Reading a nanobody interface with a DUF6894 protein

The target is a DUF6894 domain-containing protein from Bradyrhizobium, or possibly one domain of it: MQRYYFPIIHNGRFQPDSDGEVFGSADLAGQYGARVAQDIGSDPDYDPFSETVVVVVDDSGTEIARHRVEERRSDGGEPSSGREEGLWRGGSGPV

The starting binder is a nanobody of 123 residues: EVQLLESGGGEVQPGGSLRLSCAASGFNISEYYMSWYRQAPGKQREWVSTISPGGFLYYAESVKGRFTISRDNAKNTLYLQMSSLRAEDTAVYYCATEPVPPRGWLEFGEDYWGQGTLVTVKP

Here is the predicted structure of the unmutated complex.
């Protein structure tokens, strides 16, 4: 069990993840990071012209994965209305 | 009053090195996510590097292996050591604090920025 962190880079701006989340392996943390990226891109309010990356970092500070946010498959390139989705608040604060 | 003051910019030859400093006052940098950003002429500002309160180091892919972020908590100063500089690194470099929004949110809270220091890598 190890804590992993999921900072986001959105349109050239860094967004820290101070809480992190505990996983049994780097592979599970990577899968979770991919799910976070999928959830962001699936939000109908997500601006399809955005450039967003979810980064997965272990508790020693090593990047273990990164996932680009892809817009939904059938989107035709149109942006959605501006509602935000929070995923959750987990784990302890910054180290 | 919170202030961030960058220094150390200048002209350098390709392959050269520079160290940027960001002197902070009005808060303790050890308690914040501190970042470097840069903006080249005609381009959007882009993230370069971040150091967490716990000392985790984050880098943009374009600078990984060439730039090193660090801090000196006793001097309340953030640093960016740049090496193997290239023309594409020419930009105004800014230090900033990072707000910590809830995970998955794409909005930022309040942040503080320096006024920038120019780095020019000669062609």
């Amino acid at each position: 069990m190890q804590r992993y962190y999921f900072p986001i880079i959105h349109n050239g701006r860094f967004q820290p993840d101070s809480d992190g989340e505990v996983f049994g392996s780097a592979d599970l943390a990577g899968q979770y990071g991919a799910r976070v990226a999928q959830d962001i891109g699936s939000d109908p309010d997500y601006d399809p012209f955005s450039e967003t990356v979810v980064v997965v970092v272990d508790d020693s500070g090593t990047e273990i994965a990164r996932h680009r946010v892809e817009e939904r498959r059938s989107d035709g390139g149109e942006p959605s209305s501006g509602r935000e989705e929070g995923l959750w608040r987990g784990g302890s604060g910054p180290v | 009053e919170v202030q961030l003051l960058e220094s150390g910019g200048g002209e350098v030859q390709p392959g050269g090195s520079l160290r940027l400093s960001c002197a902070a006052s009005g808060f303790n940098i050890s308690e914040y996510y501190m970042s470097w950003y840069r903006q080249a002429p005609g381009k959007q500002r882009e993230w370069v590097s971040t150091i967490s309160p716990g000392g985790f180091l984050y880098y943009a892919e374009s600078v990984k292996g060439r730039f090193t972020i660090s801090r000196d908590n006793a001097k309340n100063t953030l640093y960016l050591q740049m090496s193997s500089l290239r023309a594409e690194d020419t930009a105004v470099y800014y230090c900033a604090t990072e707000p910590v929004p809830p995970r998955g949110w794409l909005e930022f809270g309040e942040d503080y920025w320096g006024q920038g220091t120019l780095v020019t890598v000669k062609p």

The site centres on the target's stretch from G12 to S18, where a strand runs into a loop. Binder residues W47, T50, Y58 and E98 gather around target F14, while E98 and D111 in CDR3 form salt bridges with target R13. Binder Y33 and V100 rest against target P16, and F56 in CDR2 covers target Y5 and the target's D59 to G61 loop.

Residues belong to the binder unless marked as the target's, and numbering is sequential along each chain, with no antibody scheme. Every structure and outcome here is a computed view of the interface, and none is a laboratory measurement. Each step changes the parent, meaning the best design so far, and is compared with it.

Does T50->E/Y58->F/L106->I make the binder–target association less stable? Yes, it is predicted to be far less stable, and the parent stays. In the parent, T50 and Y58 of CDR2 both touch target F14, Y58 also meets target P7 and V57, and L106 in CDR3 grazes target Q15. The variant cannot be placed reliably on the target. A carboxylate beside an aromatic ring could be costly, but the changes arrive together and none can be singled out.

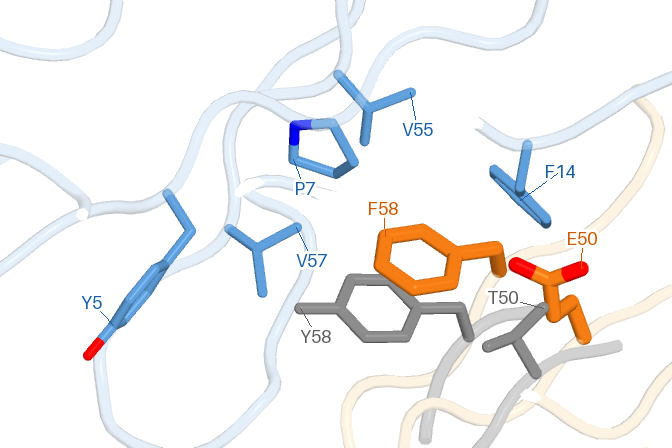
Y58->F and T50->E near target P7, F14 and V57, with old side chains in gray, new ones in orange and target residues in blue. Dashes in these pictures mark polar contacts in a single prediction; some don't hold up in repeat predictions, and the text doesn't count them.

Does V100->L make the binder stick better to the target? No, predicted binding is worse, so valine stays. V100 in CDR3 lies against target P16, a small nonpolar contact. Leucine keeps that chemistry with a longer reach, but the modelled complex becomes uncertain, leaving no contacts to explain the loss.

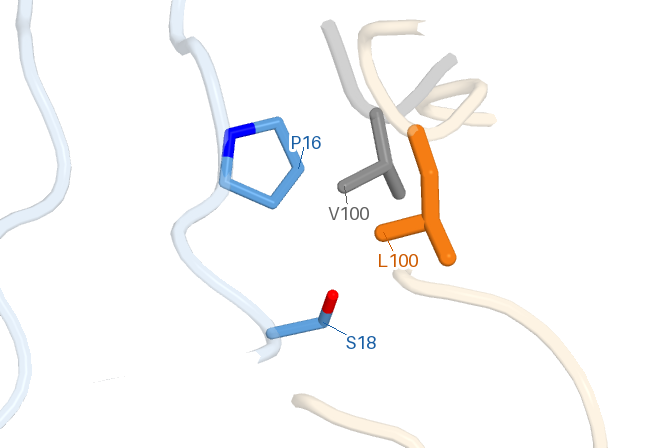
V100->L beside target P16 and S18.

How does T50->Y alter the way the binder recognises the target? Predicted recognition worsens greatly, and the change is dropped. The small threonine fits against target F14, which W47 and Y58 also touch. With tyrosine, no dependable binding arrangement emerges, perhaps because there is no room for another ring.

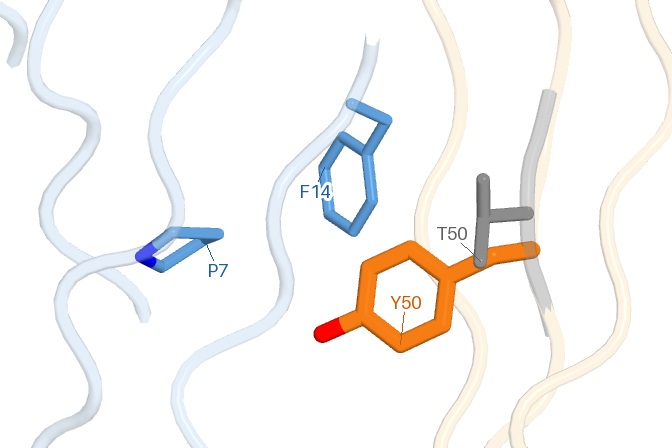
T50->Y with target P7 and F14.

Does L106->W make the association less stable? Yes, computed stability falls, and leucine is retained. L106 only brushes target Q15, so a larger side chain might seem to offer more contact. Yet the tryptophan variant has no trustworthy placement, and the cause remains unclear.

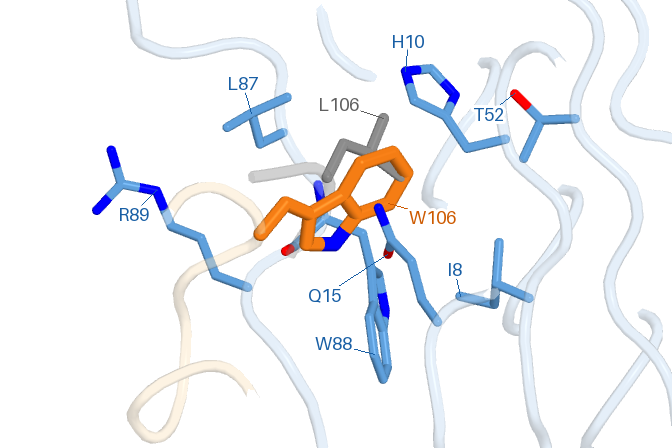
L106->W among target I8, H10, Q15 and W88.

Would you expect V100->P to make the binder stick better? It makes predicted binding worse, and the parent is kept. Valine's contact with target P16 gives way to a complex too uncertain to read. Proline restricts the backbone, and placing it directly before P101 and P102 may distort this part of CDR3.

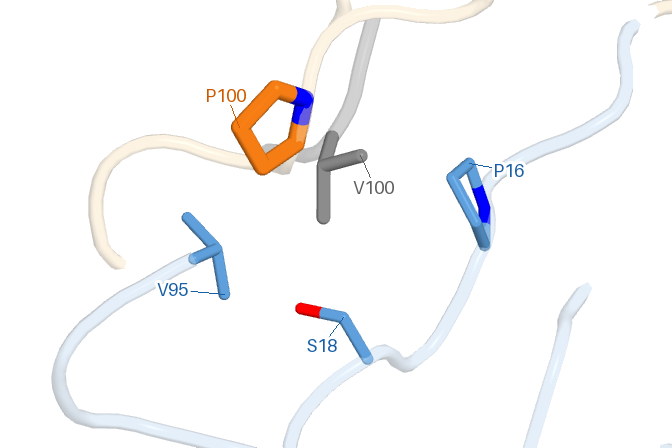
V100->P near target P16, S18 and V95.

How does F108->Y alter recognition? Predicted recognition is essentially unchanged, so phenylalanine stays. Either ring at this CDR3 position lies against target R13, and the added hydroxyl finds no evident partner. Elsewhere, E61 stops packing against target R66, and R103 loses its salt bridge to target D17 and its hydrogen bond to the backbone of target G20, with little apparent cost.

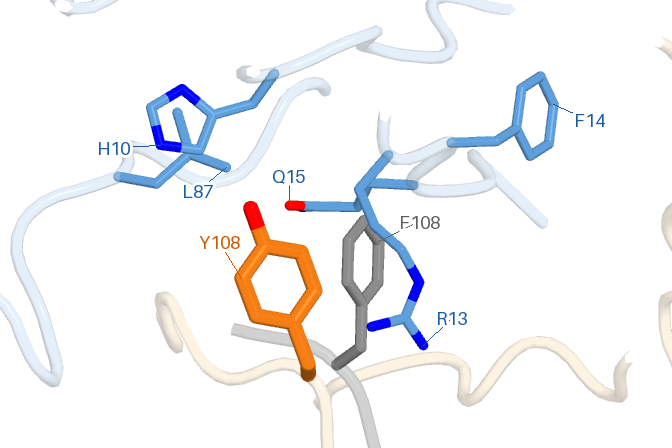
F108->Y with target H10, R13, F14 and Q15.

Does D111->P make the association less stable? No, it is predicted to become more stable, and this design becomes the parent. The aspartate's salt bridge with target R13 is replaced by proline packing against the same arginine. Other CDR3 contacts rearrange: W105 gains target I8 and V36, a backbone hydrogen bond to target Q15 passes from W105 to G104, and R103 lets go of target D17 and G20. Proline may favor a loop shape that brings the tryptophan onto nonpolar surface, repaying the lost charge pairs.

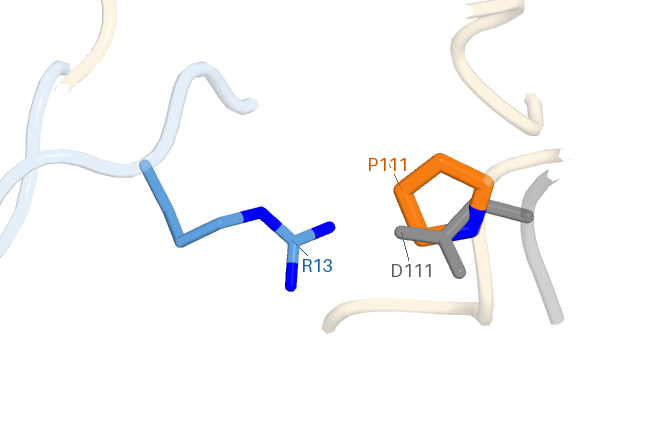
D111->P beside target R13.

With P111 in place, does T50->Y make the binder stick better? No, predicted binding is far worse, and threonine remains. T50 still touches target F14 in this parent, and tyrosine again leaves the binder without a convincing position. The same result in both backgrounds suggests a local limit on size.

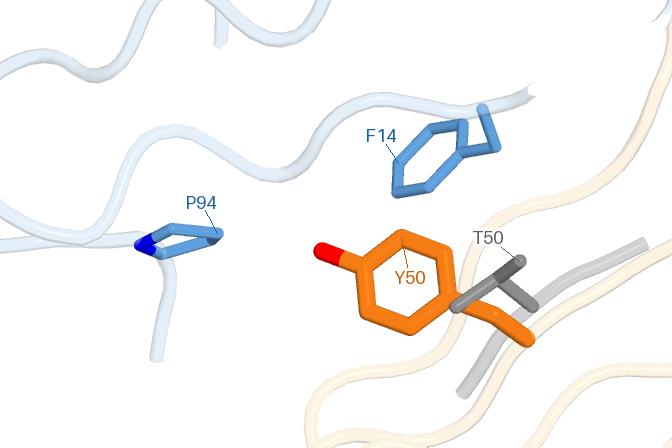
T50->Y with target F14 and P94.

How does P111->Y alter the way the binder recognises the target? Modelled recognition worsens, so proline stays. Tyrosine trades the packing against target R13 for a hydrogen bond to the backbone of target F14, and L106 gains contact with target I40. These additions do not compensate, which fits the idea that proline's value lies in shaping the loop.

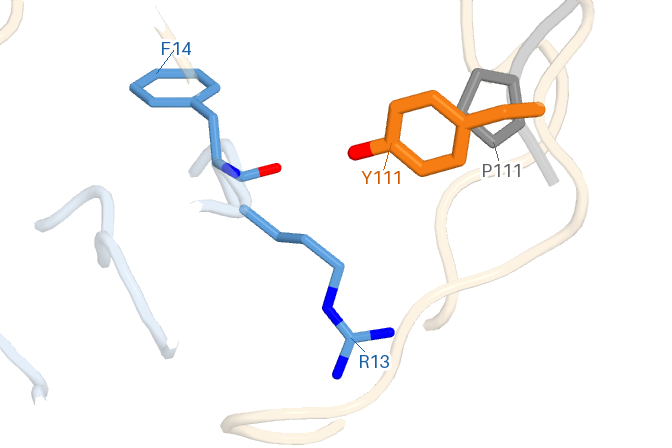
P111->Y near target R13 and F14.

Does F56->E make the association less stable? Yes, predicted stability drops, and the change is discarded. The phenylalanine spreads across target Y5, D59, S60 and G61. Glutamate keeps only the packing against target G61 and puts a negative charge near target D59. The binder shifts, and L106 picks up target I40. Lost aromatic packing and charge repulsion are both plausible causes.

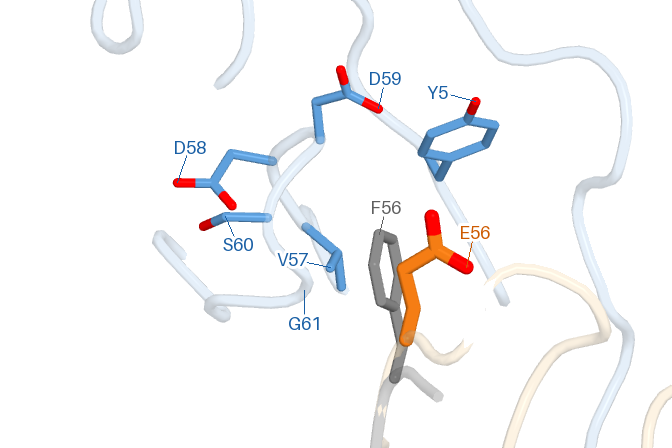
F56->E against target Y5, D59, S60 and G61.

In your view, does G54->K make the binder stick better? Yes, predicted binding improves, and K54 joins P111 in the parent. Glycine at this CDR2 position has no lasting contact, whereas lysine reaches target Y5 with a hydrogen bond. Its positive charge may also suit the neighbourhood of target D59. Farther away, W105 gains a hydrogen bond to the backbone of target L87.

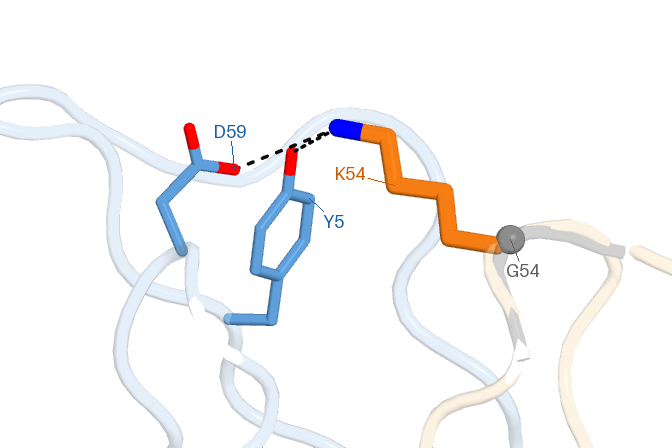
G54->K with target Y5 and D59.

How does W105->Y alter recognition? Recognition is predicted to worsen, and tryptophan is kept. In this parent, W105 nestles among target F6, I8, V36, I40, L87, W88 and R89, and hydrogen bonds to the backbone of target L87. Tyrosine holds only target I8, V36 and I40. The G104 backbone bond to target Q15 and the L106 contact with target I8 also disappear. The smaller ring seems unable to span this largely hydrophobic patch.

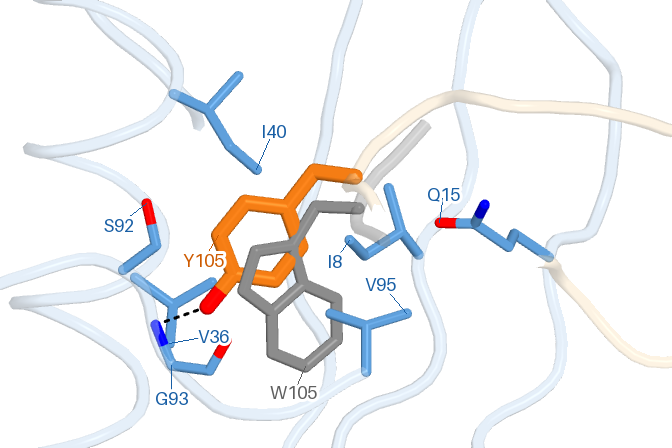
W105->Y near target I8, Q15, V36 and I40.

Does E31->D/W105->Y/E107->D make the association less stable? Yes, the computed association is less stable, and the parent stands. Position 31 in CDR1 has no steady partner in either form. Y105 again keeps only target I8, V36 and I40, and L106 loses target I8. In CDR3, the backbone of E107 hydrogen bonds to target Q15, which D107 merely skims. Since W105->Y is unfavorable alone, it is the likeliest cause.

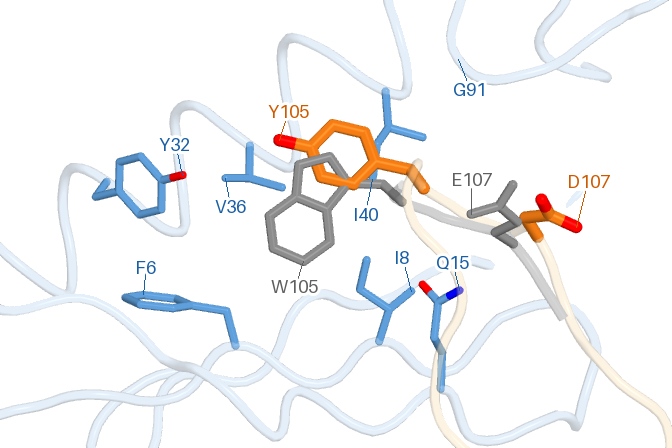
W105->Y and E107->D with target I8, Q15, V36 and I40.

Does E107->D by itself make the binder stick better? No, predicted binding stays roughly where it was, and the parent is unchanged. Both residues bond to target Q15 through their backbone, which probably explains why side-chain length matters little. W105 loses its packing and hydrogen bond with target L87, so those contacts appear dispensable.

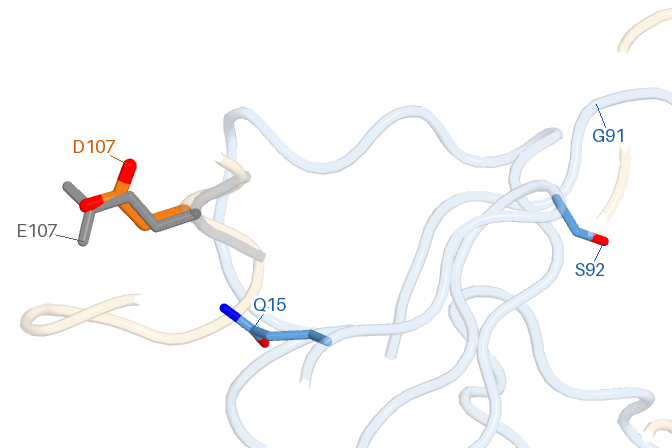
E107->D beside target Q15, G91 and S92.

How does N28->T/V100->L/W105->Y alter recognition? Predicted recognition worsens, and none of these changes is carried forward from this step. Position 28 in CDR1 makes no persistent contact before or after. L100 packs against target P16, where this parent's valine only grazes target P16 and S18. Meanwhile Y105 shows the same reduced footprint as before, and L106 loses target I8. Any benefit from leucine is apparently too small to offset losing the tryptophan.

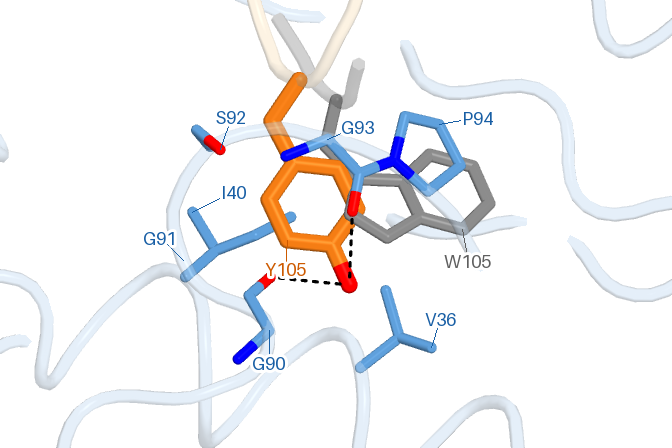
W105->Y with target V36, I40 and the target's G90 to P94 stretch.

Does E107->S make the association less stable? No, modelled stability is about the same, and the parent keeps glutamate. Serine preserves the backbone hydrogen bond to target Q15, suggesting that the negative charge is unnecessary here. The Y59 backbone bond to target R66 and the W105 contacts with target L87 vanish without a clear penalty.

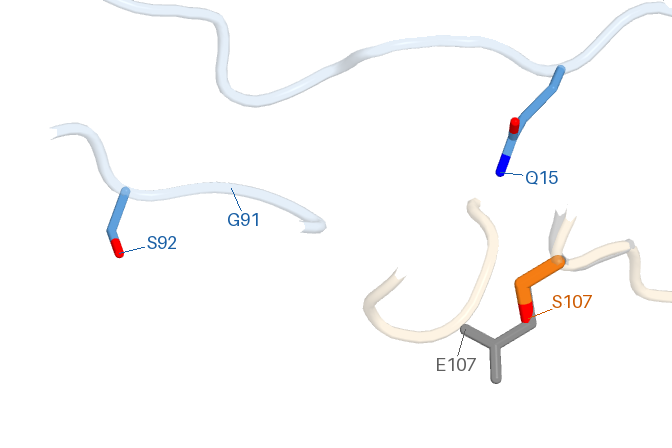
E107->S near target Q15, G91 and S92.

Would you expect V100->L/P102->K/E107->D to make the binder stick better? It improves predicted binding, and the whole set enters the parent. L100 settles against target P16 and S18, which valine hardly reaches. P102 in CDR3 has no steady contact, but the backbone of K102 hydrogen bonds to that of target S92. D107 keeps the bond to target Q15. W47 gains contact with target R13, while hydrogen bonds from Y59, G104 and W105 to target R66, Q15 and L87, respectively, are lost.

Replacing proline frees a backbone NH and may let the loop accommodate leucine. That remains an inference: P102->K is not tested alone, E107->D alone is neutral, and V100->L alone is unfavorable in the starting design.

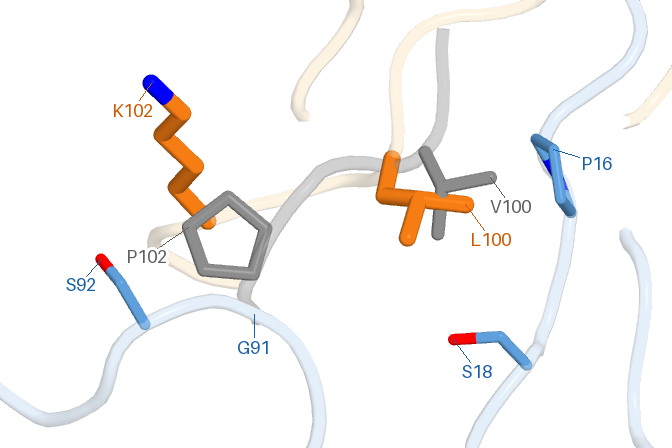
V100->L and P102->K with target P16, S18, G91 and S92.

How does K54->G/K102->S/R103->G alter the way the binder recognises the target? Computed recognition worsens, so the parent stays. In the parent, K54 hydrogen bonds to target Y5 and forms a salt bridge with target D59, K102 pairs backbones with target S92, and R103 leans on target V95. None of the replacements holds a steady contact. Undoing the favorable G54->K probably contributes, though the shares of the other changes are unknown.

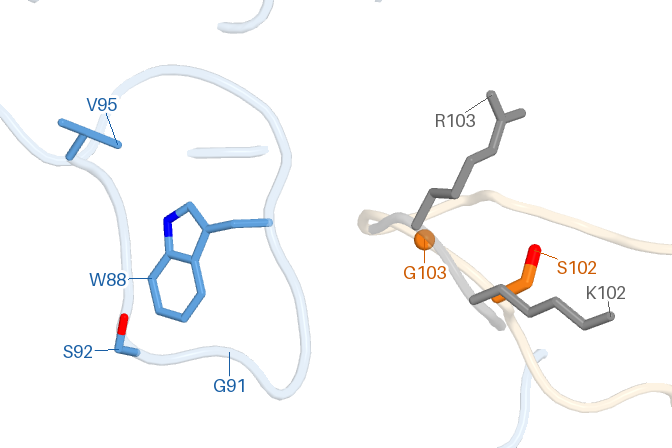
K102->S and R103->G near target W88, G91, S92 and V95.

Does T50->E/F108->V/P111->A make the association less stable? Yes, it is predicted to be much less stable, and the changes are dropped. In the parent, T50 touches target F14, F108 lies across target H10, R13 and Q15, and P111 meets target R13. No reliable complex emerges for the variant. Charge beside target F14, a missing aromatic ring and a looser loop could each play a part.

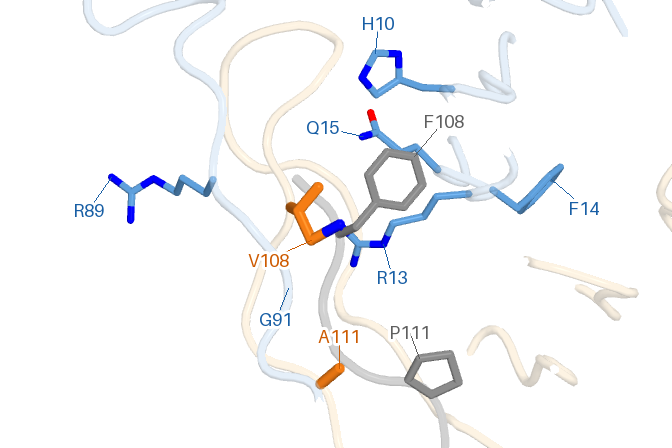
F108->V and P111->A with target H10, R13, F14 and Q15.

The best design overall carries G54->K/V100->L/P102->K/E107->D/D111->P. It is predicted to bind far better than the starting nanobody, and its interface is modelled with confidence.

Its sequence is: EVQLLESGGGEVQPGGSLRLSCAASGFNISEYYMSWYRQAPGKQREWVSTISPKGFLYYAESVKGRFTISRDNAKNTLYLQMSSLRAEDTAVYYCATEPLPKRGWLDFGEPYWGQGTLVTVKP

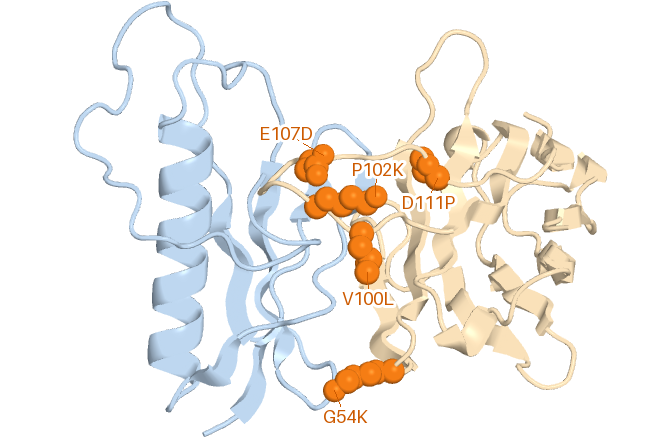
The whole final complex, with the target in pale blue, the binder in pale orange and the side chains that differ from the start as orange spheres.

For this target, the predictions favor a binder that closely surrounds target R13, F14, Q15 and P16. Framework Y37 and W47 hydrogen bond to the target's backbone, while W47, T50, Y58 and E98 enclose target F14. Position 50 fares best as the small, neutral threonine. Target R13 suits packing from an aromatic ring at 108 and proline at 111, even at the price of a salt bridge. Around target Y5 and D59, the favored pairing is phenylalanine at 56 and a long, positive lysine at 54.

In CDR3, the predictions favor tryptophan at 105 to cover target I8, V36, I40 and W88. Leucine at 100 is favored only in the company of K102 and D107, so these are best carried together. Position 107 contacts the target through its backbone and tolerates glutamate, aspartate or serine. The predictions argue against tyrosine at 50, 105 or 111, glutamate at 56, proline at 100 and tryptophan at 106. Glutamate at 50 is also suspect, although it appears only alongside other changes.